Mutating a minibinder against an AXH domain-containing protein

The target, an AXH domain-containing protein or one domain of it: MDGKTRANIKPGMLVNIVLKKDQRTGTLTEGIVKDLLTSAPFHHRGIKVRLQDGQIGRVQEIIEDDF

The starting binder, 94 residues long: SEEERRKRRLIYNLAEKLYYRYVEKNFSPEQRRALEEEESPDAIINSAIAEYEKELYSMSEGKVEELLGKVAEELREDIEDAYISYLIRKRAAQ

Computed backbone of the complex, before any changes:
């Protein structure tokens, strides 16, 4: 599931984000969402989030938490 | 902490002035209304500041204005991207 739709992202979800410093390489950083920084329902580059470890970036993919 | 809140307030007040100056200069009234409907000014401003939270909280309060250039650059990008996202979303809804 892509990270462009705010409604698909909740605190506690595992996601892959791109950090500002990694935008050229596309290197992904995995982490658990703490809160959402984008208030719009959609962002074409991905919803910006703060991870629980304090890192900030735009969600590129939601890592599904299937049980 | 109180120091972190003071620093956040200082940078927010500066960034808020830049937000409205940039939008007023570069967006028509109709475009400004569309942008603000898509994402609140507060959210865009706080999102831009958040990129530099570590730096903000590690620097002395007297140096907070030195961060403004970086925040301004991030702010311009976030404003433009919010408007682009609005346009994409509106076309997808047609």
């Amino acid at each position: 599931m892509d990270g462009k739709t705010r409604a698909n992202i909740k605190p506690g979800m595992l996601v892959n984000i791109v950090l500002k410093k990694d935008q050229r390489t596309g290197t992904l950083t995995e982490g658990i969402v703490k809160d959402l920084l984008t208030s719009a329902p959609f962002h074409h580059r991905g919803i910006k989030v703060r991870l629980q470890d304090g890192q900030i970036g735009r969600v590129q993919e939601i890592i599904e938490d299937d049980f | 902490s109180e120091e972190e809140r003071r620093k956040r307030r200082l940078i927010y007040n500066l960034a808020e002035k830049l937000y409205y100056r940039y939008v007023e200069k570069n967006f028509s009234p109709e475009q400004r209304r569309a942008l603000e409907e898509e994402e609140s000014p507060d959210a865009i401003i706080n999102s831009a500041i958040a990129e530099y939270e570590k730096e903000l909280y590690s620097m002395s309060e007297g140096k907070v204005e030195e961060l403004l250039g970086k925040v301004a650059e991030e702010l311009r990008e976030d404003i433009e991207d919010a408007y682009i996202s609005y346009l994409i979303r509106k076309r997808a809804a047609q």

The site consisted of a target loop from L37 to R45, the strand residues K48, R50, I56 and R58, and K20 on a helix. The binder faced it with helices 3 and 4, the end of helix 2 and the following loop. All structures here were predicted, and each verdict on binding came from scoring those models, not from measurement. Each round mutated the working design, the best binder up to that point.

Round 1 made S47→D/D78→W. Binder S47, in helix 3, had hydrogen-bonded to target K48, and D78, in helix 4, had formed salt bridges with target K48 and R58. The pair was predicted to weaken binding greatly and was dropped. No reliable bound arrangement emerged. Putting a bulky ring in place of an acid between two positive charges was a plausible cause, though either mutation could have contributed.

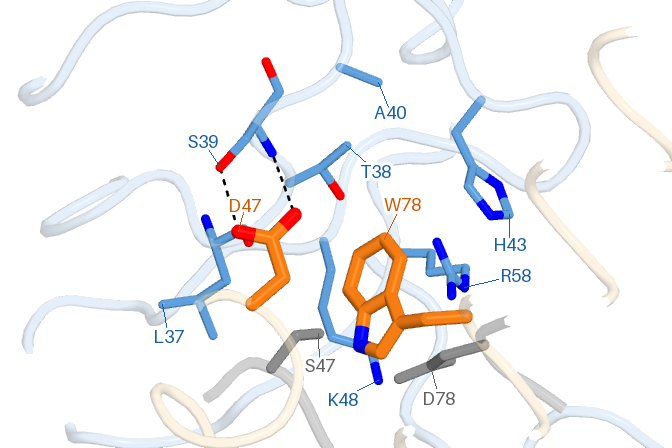
S47→D/D78→W near target K48 and R58, with old side chains gray, new ones orange and target residues blue. Throughout, dashed lines are the polar contacts of just the one model drawn; only those that persist from model to model count as bonds in the text.

Round 2 tried A48→V in helix 3, where the alanine only grazed target K48. Predicted binding strengthened, and this became the working design. Valine made equally little contact, but binder E51 gained contact with target I56, while binder E74 lost its salt bridge to target K48. The larger side chain may have adjusted how the helix sat.

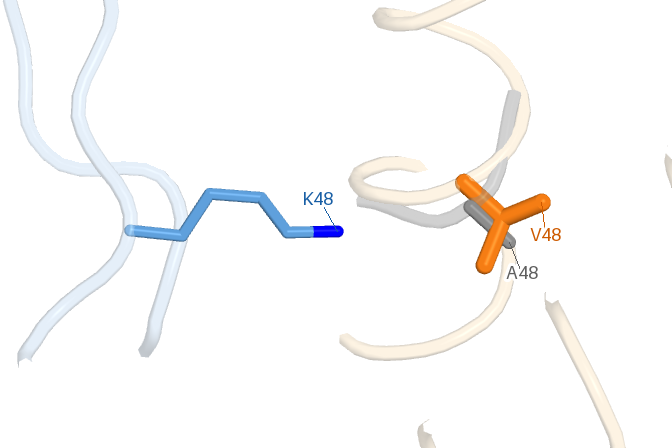
Binder mutation A48→V beside target K48.

Round 3 reversed a charge with E39→K. This binder loop glutamate had rested against target T38 and A40 and hydrogen-bonded to the backbone of target S39. Modelled binding weakened sharply, and the mutation was discarded. The binder could not be placed with confidence, perhaps because a site already rich in lysine and arginine repelled another positive charge.

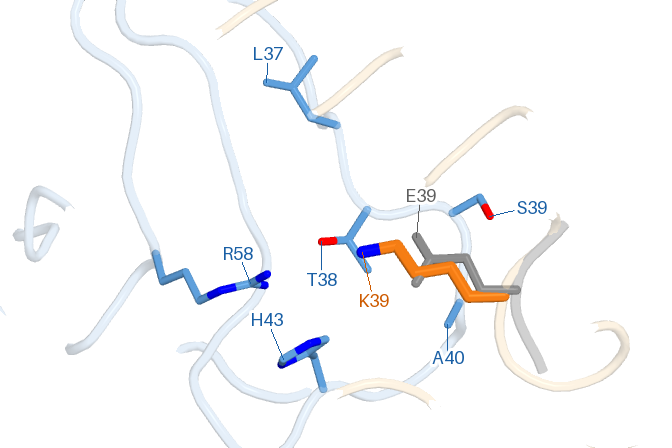
E39→K overlaid on the earlier design's pose, near target T38, S39 and A40.

In round 4, S85→N changed a helix 4 serine that touched target F42 and H43 and hydrogen-bonded to the H44 backbone. It was predicted to weaken binding greatly, so serine stayed. Asparagine kept those contacts and even added a bond to the target F42 backbone, although binder E38 lost contact with target A40. The extra bulk may have disturbed a close fit, outweighing the added hydrogen bond.

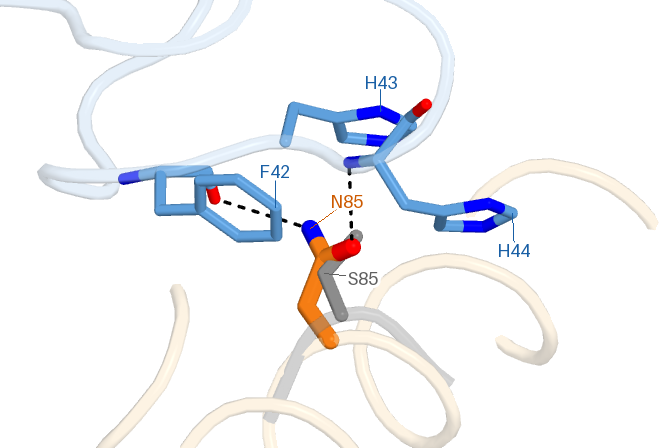
S85→N beside target F42, H43 and H44.

Round 5 made E39→N, at the glutamate lying along target T38, S39 and A40. Predicted binding was essentially unchanged, and the working design stood. Asparagine only brushed target S39 and A40, but among several shifts, the backbone of binder S40 gained a hydrogen bond to target S39. A negative charge here thus seemed dispensable.

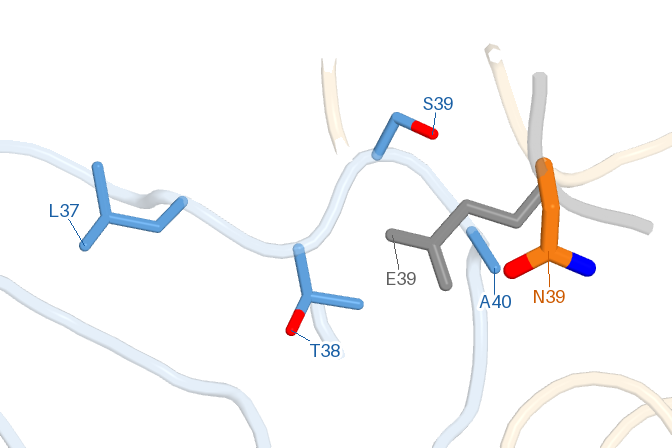
E39→N beside target T38, S39 and A40.

Round 6 replaced two helix 4 acids with E74→P/D78→L. The first had formed a salt bridge with target K20, the second with target K48 and R58. Computed binding was far weaker, and neither was kept. The prediction gave no trustworthy complex. Lost charge pairing could account for this, as could proline's tendency to disrupt helices.

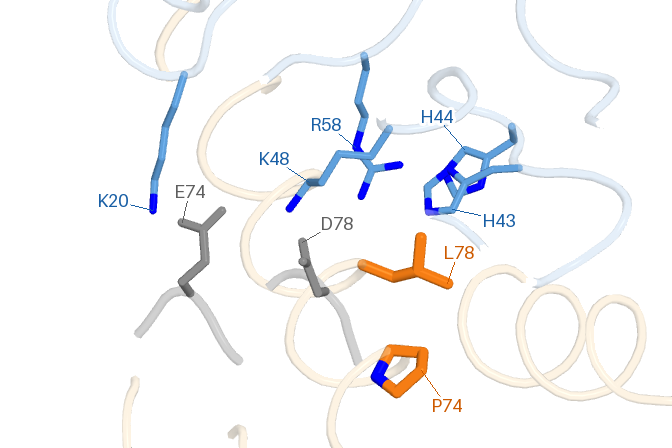
E74→P/D78→L near target K20, K48 and R58.

Round 7 tested S47→Q, where the serine now touched target L37 and hydrogen-bonded to target K48. A large predicted weakening of binding ruled it out. Glutamine touched both residues and bonded to target T38 and the L37 backbone, but no longer to K48. A short side chain may suit this spot better, though the contacts did not explain so large a loss.

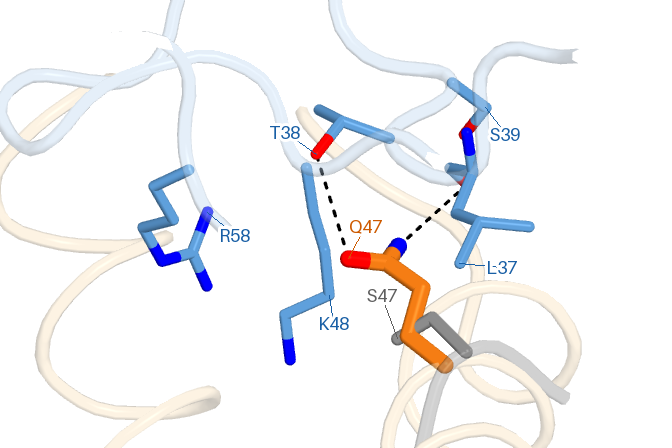
S47→Q among target L37, T38 and K48.

Round 8 brought E16→R/E38→D. Binder E16, in helix 1, had no consistent target contact, while E38, in helix 2, lay against target A40. Together they were predicted to strengthen binding, and both entered the working design. R16 made no lasting contact, and D38 touched target P41. Binder E39 and S40 gained hydrogen bonds to target S39, as did binder S85 to target H44, while binder E53 lost its salt bridge to target R50. A better fit along the target loop was plausible, but neither mutation could be credited alone.

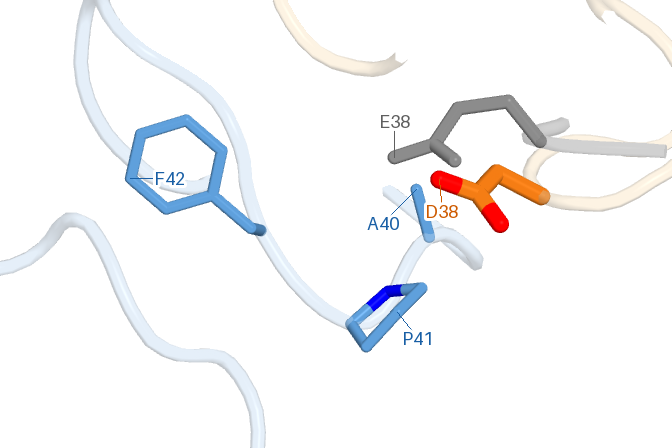
E38→D beside target A40, P41 and F42.

Round 9 made D38→I/R89→Y, where the aspartate had touched target P41 and the helix 4 arginine target F42. Modelled binding stayed about level, so the pair was not adopted. I38 met target A40 and P41, and Y89 met target P41 and F42, but the hydrogen bonds gained in round 8 disappeared. Added nonpolar contact and lost polar contact may have cancelled.

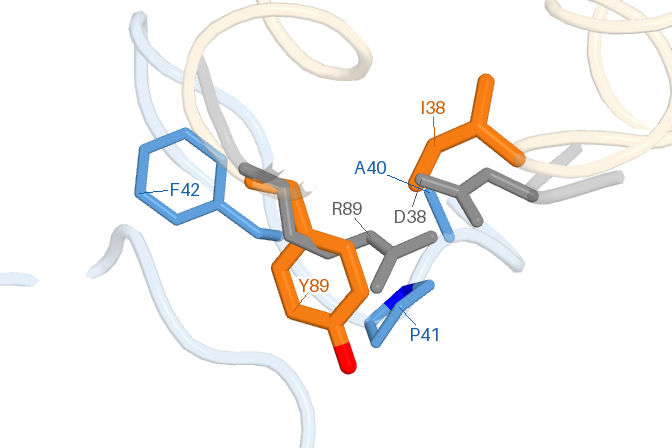
D38→I/R89→Y near target A40, P41 and F42.

Round 10 combined D38→E/S85→N, changing the aspartate on target P41 and the serine against target F42, H43 and H44. Binding was predicted to weaken steeply, and both were rejected. E38 scarcely reached the target, N85 again bonded to the target F42 and H44 backbones, and binder E39 lost its hold on target T38 and S39. Asparagine was the likelier cause, given its effect alone in round 4.

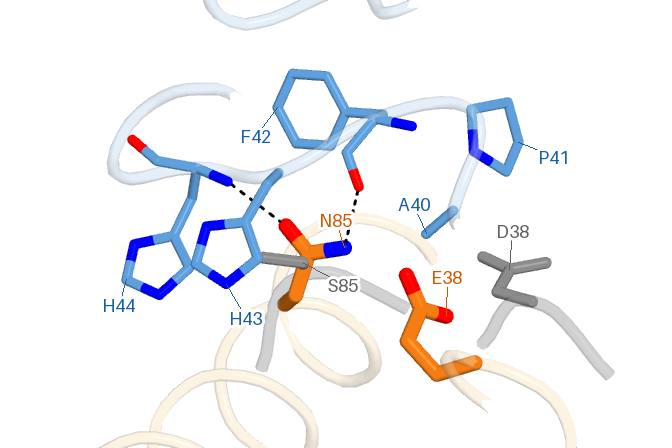
D38→E/S85→N along target A40 to H44.

In round 11, Y52→F removed a hydroxyl from a helix 3 residue with no regular target contact. Predicted binding held steady, and tyrosine was retained. Phenylalanine also stayed out of the interface, probably explaining the result. The backbone bond from binder S40 to target S39 vanished without evident cost.

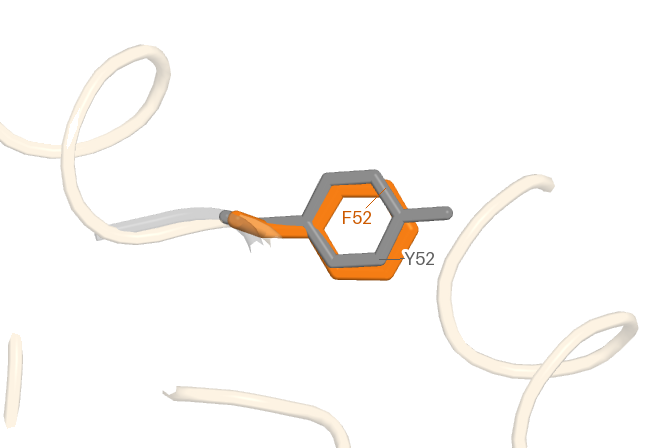
Y52→F, with no target residue near enough to draw.

Round 12 tried E39→K/I84→R. The glutamate had touched target T38 and A40 and bonded to S39, while the helix 4 isoleucine leaned on target H44. The pair greatly weakened computed binding and was set aside. As in round 3, no dependable placement was found. Lysine alone could have caused this, leaving the arginine's effect unknown.

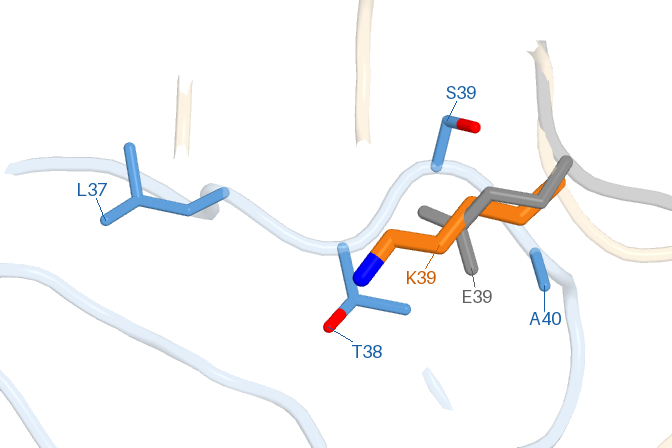
E39→K superimposed on the earlier design's pose, beside target T38, S39 and A40.

Round 13 introduced D38→Y/E80→I. The aspartate had touched target P41, and the helix 4 glutamate had no persistent partner on the target. Binding was predicted to strengthen, and both mutations were carried forward. Y38 lay against target A40 and P41 and hydrogen-bonded to the F42 backbone, while I80 made no stable contact. Binder R89 regained target P41, though binder E39 and S85 each lost a hydrogen bond. Tyrosine's ring and hydroxyl plausibly suited this loop, but I80 may have helped indirectly.

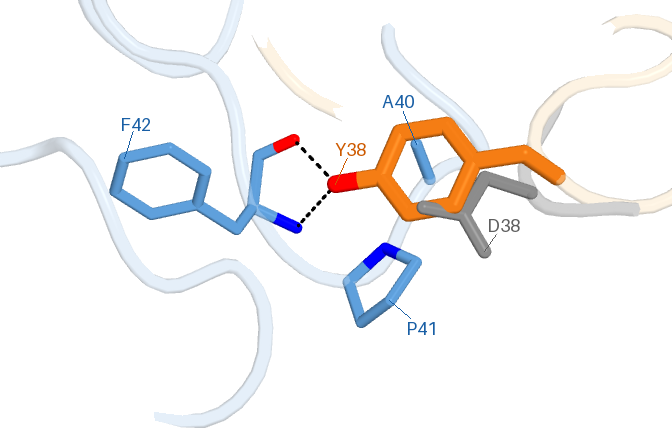
D38→Y beside target A40, P41 and F42.

Round 14 made E51→Y/S85→L. Binder E51, in helix 3, had paired with target K48 and touched I56, and binder S85 had sat against target F42, H43 and the H44 backbone. Predicted binding became much weaker, and the working design stood. No convincing complex formed in the model. Tyrosine cannot make a salt bridge, and leucine is bulky and lacks a hydroxyl, so either could have been responsible.

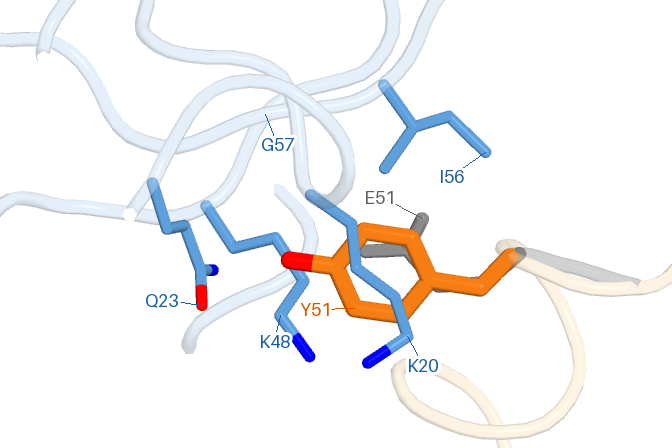
E51→Y near target K20, K48 and I56.

Round 15 tested E36→R/S58→K, in helices 2 and 3, where neither residue regularly met the target. There was no appreciable change in predicted binding, and the pair was left out. The new residues also lacked steady contacts, though binder S47 picked up target L37. Positive charge seemed tolerable away from the interface.

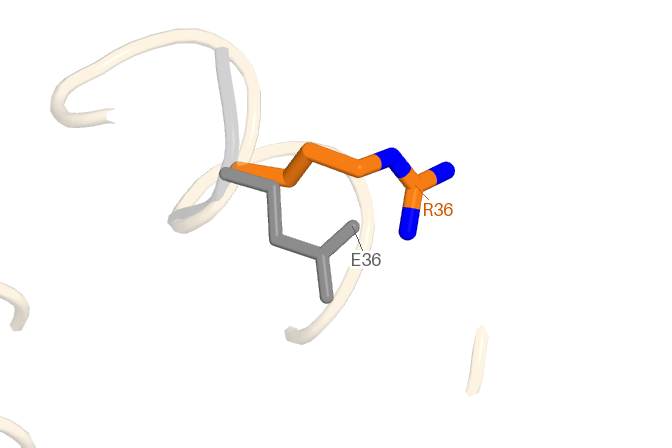
E36→R, with no target residue within drawing range.

Round 16 made Y38→E/I88→A. The tyrosine had engaged target A40, P41 and F42, and the helix 4 isoleucine had rested on target F42 and H44. Modelled binding weakened severely, so both originals stayed. E38 only skimmed the loop, A88 hardly reached target F42, and binder R89 lost target P41. Reduced nonpolar contact probably mattered, though each mutation's share was unclear.

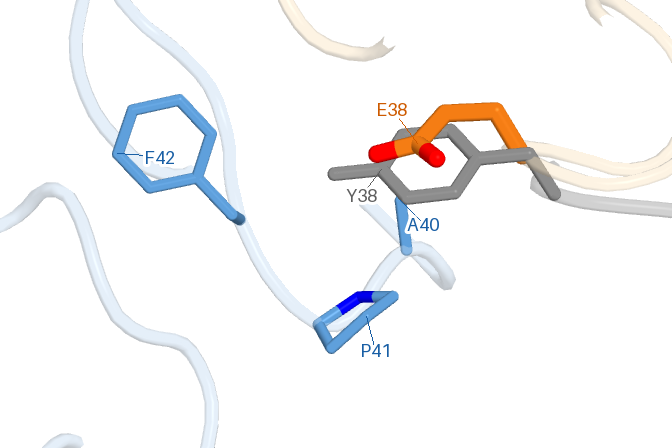
Y38→E beside target A40, P41 and F42.

Round 17 tried Y38→M/A82→Q, replacing the same tyrosine and a helix 4 alanine in faint contact with target H43. These were predicted to weaken binding greatly and were discarded. Both new residues touched the target loop only lightly, and binder S47 lost its packing against target K48, although binder E39 gained contacts. Losing the ring or crowding the alanine's position could explain the result.

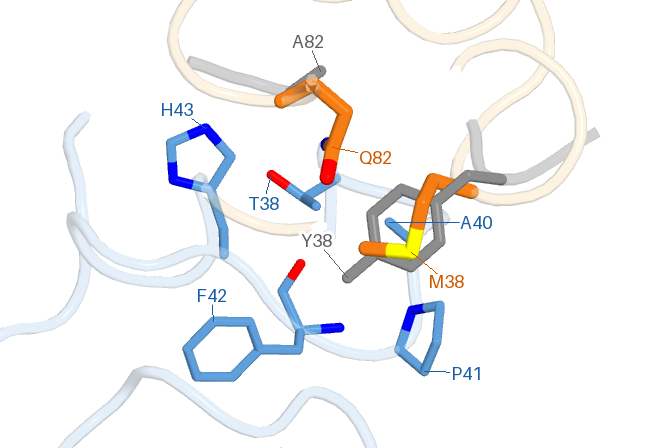
Y38→M/A82→Q near target A40, P41, F42 and H43.

Round 18 made Y38→F/S85→R, at residues that had hydrogen-bonded to the backbones of target F42 and H44, respectively. Computed binding weakened drastically, and the pair was rejected. The binder's position was too uncertain to read contacts. Arginine's size fitted the earlier trouble at binder position 85, but the missing tyrosine hydroxyl could also have counted.

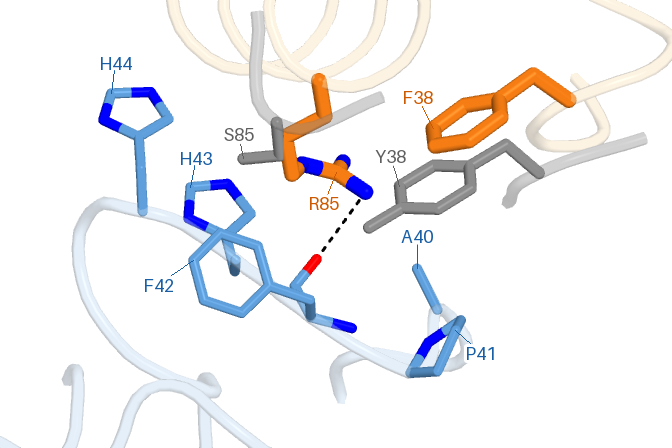
Y38→F/S85→R along target A40 to H44.

The best design overall was the one from round 13, carrying E16→R/E38→Y/A48→V/E80→I relative to the start. It was predicted to bind far more strongly than the starting binder, with a confidently modelled interface.

Its sequence: SEEERRKRRLIYNLARKLYYRYVEKNFSPEQRRALEEYESPDAIINSVIAEYEKELYSMSEGKVEELLGKVAEELREDIIDAYISYLIRKRAAQ

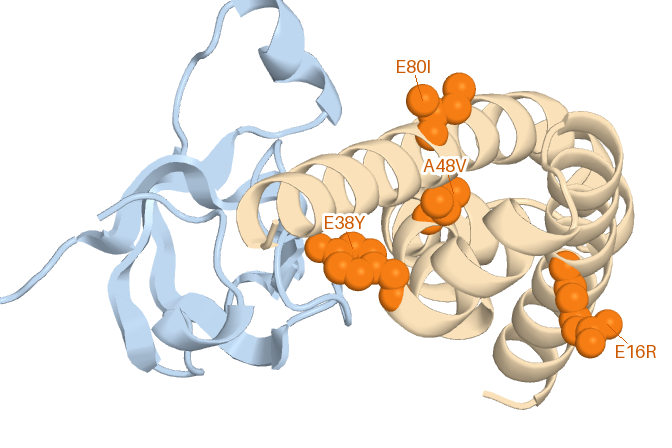
The final complex, with the target pale blue, the binder pale orange and side chains that differ from the start as orange spheres.

The predictions favored a binder that met the target's positive charges with acids: E51 and E74 at target K48, E77 at target K20, D78 at target K48 and R58, and D81 at target R45. Every variant replacing binder E51, E74 or D78 fared far worse, although none changed one of them alone. Along the target loop from A40 to H44, the models favored substantial side chains for packing, namely binder Y38, I84, I88 and R89, with the evidence again coming from paired mutations.

Single mutations gave the clearest guidance. The predictions favored small, hydrogen-bonding serines at binder positions 47 and 85, valine over alanine at 48, and glutamate or neutral asparagine at 39. They argued against lysine at 39 and against enlarging either serine, even when the larger residue offered new hydrogen bonds.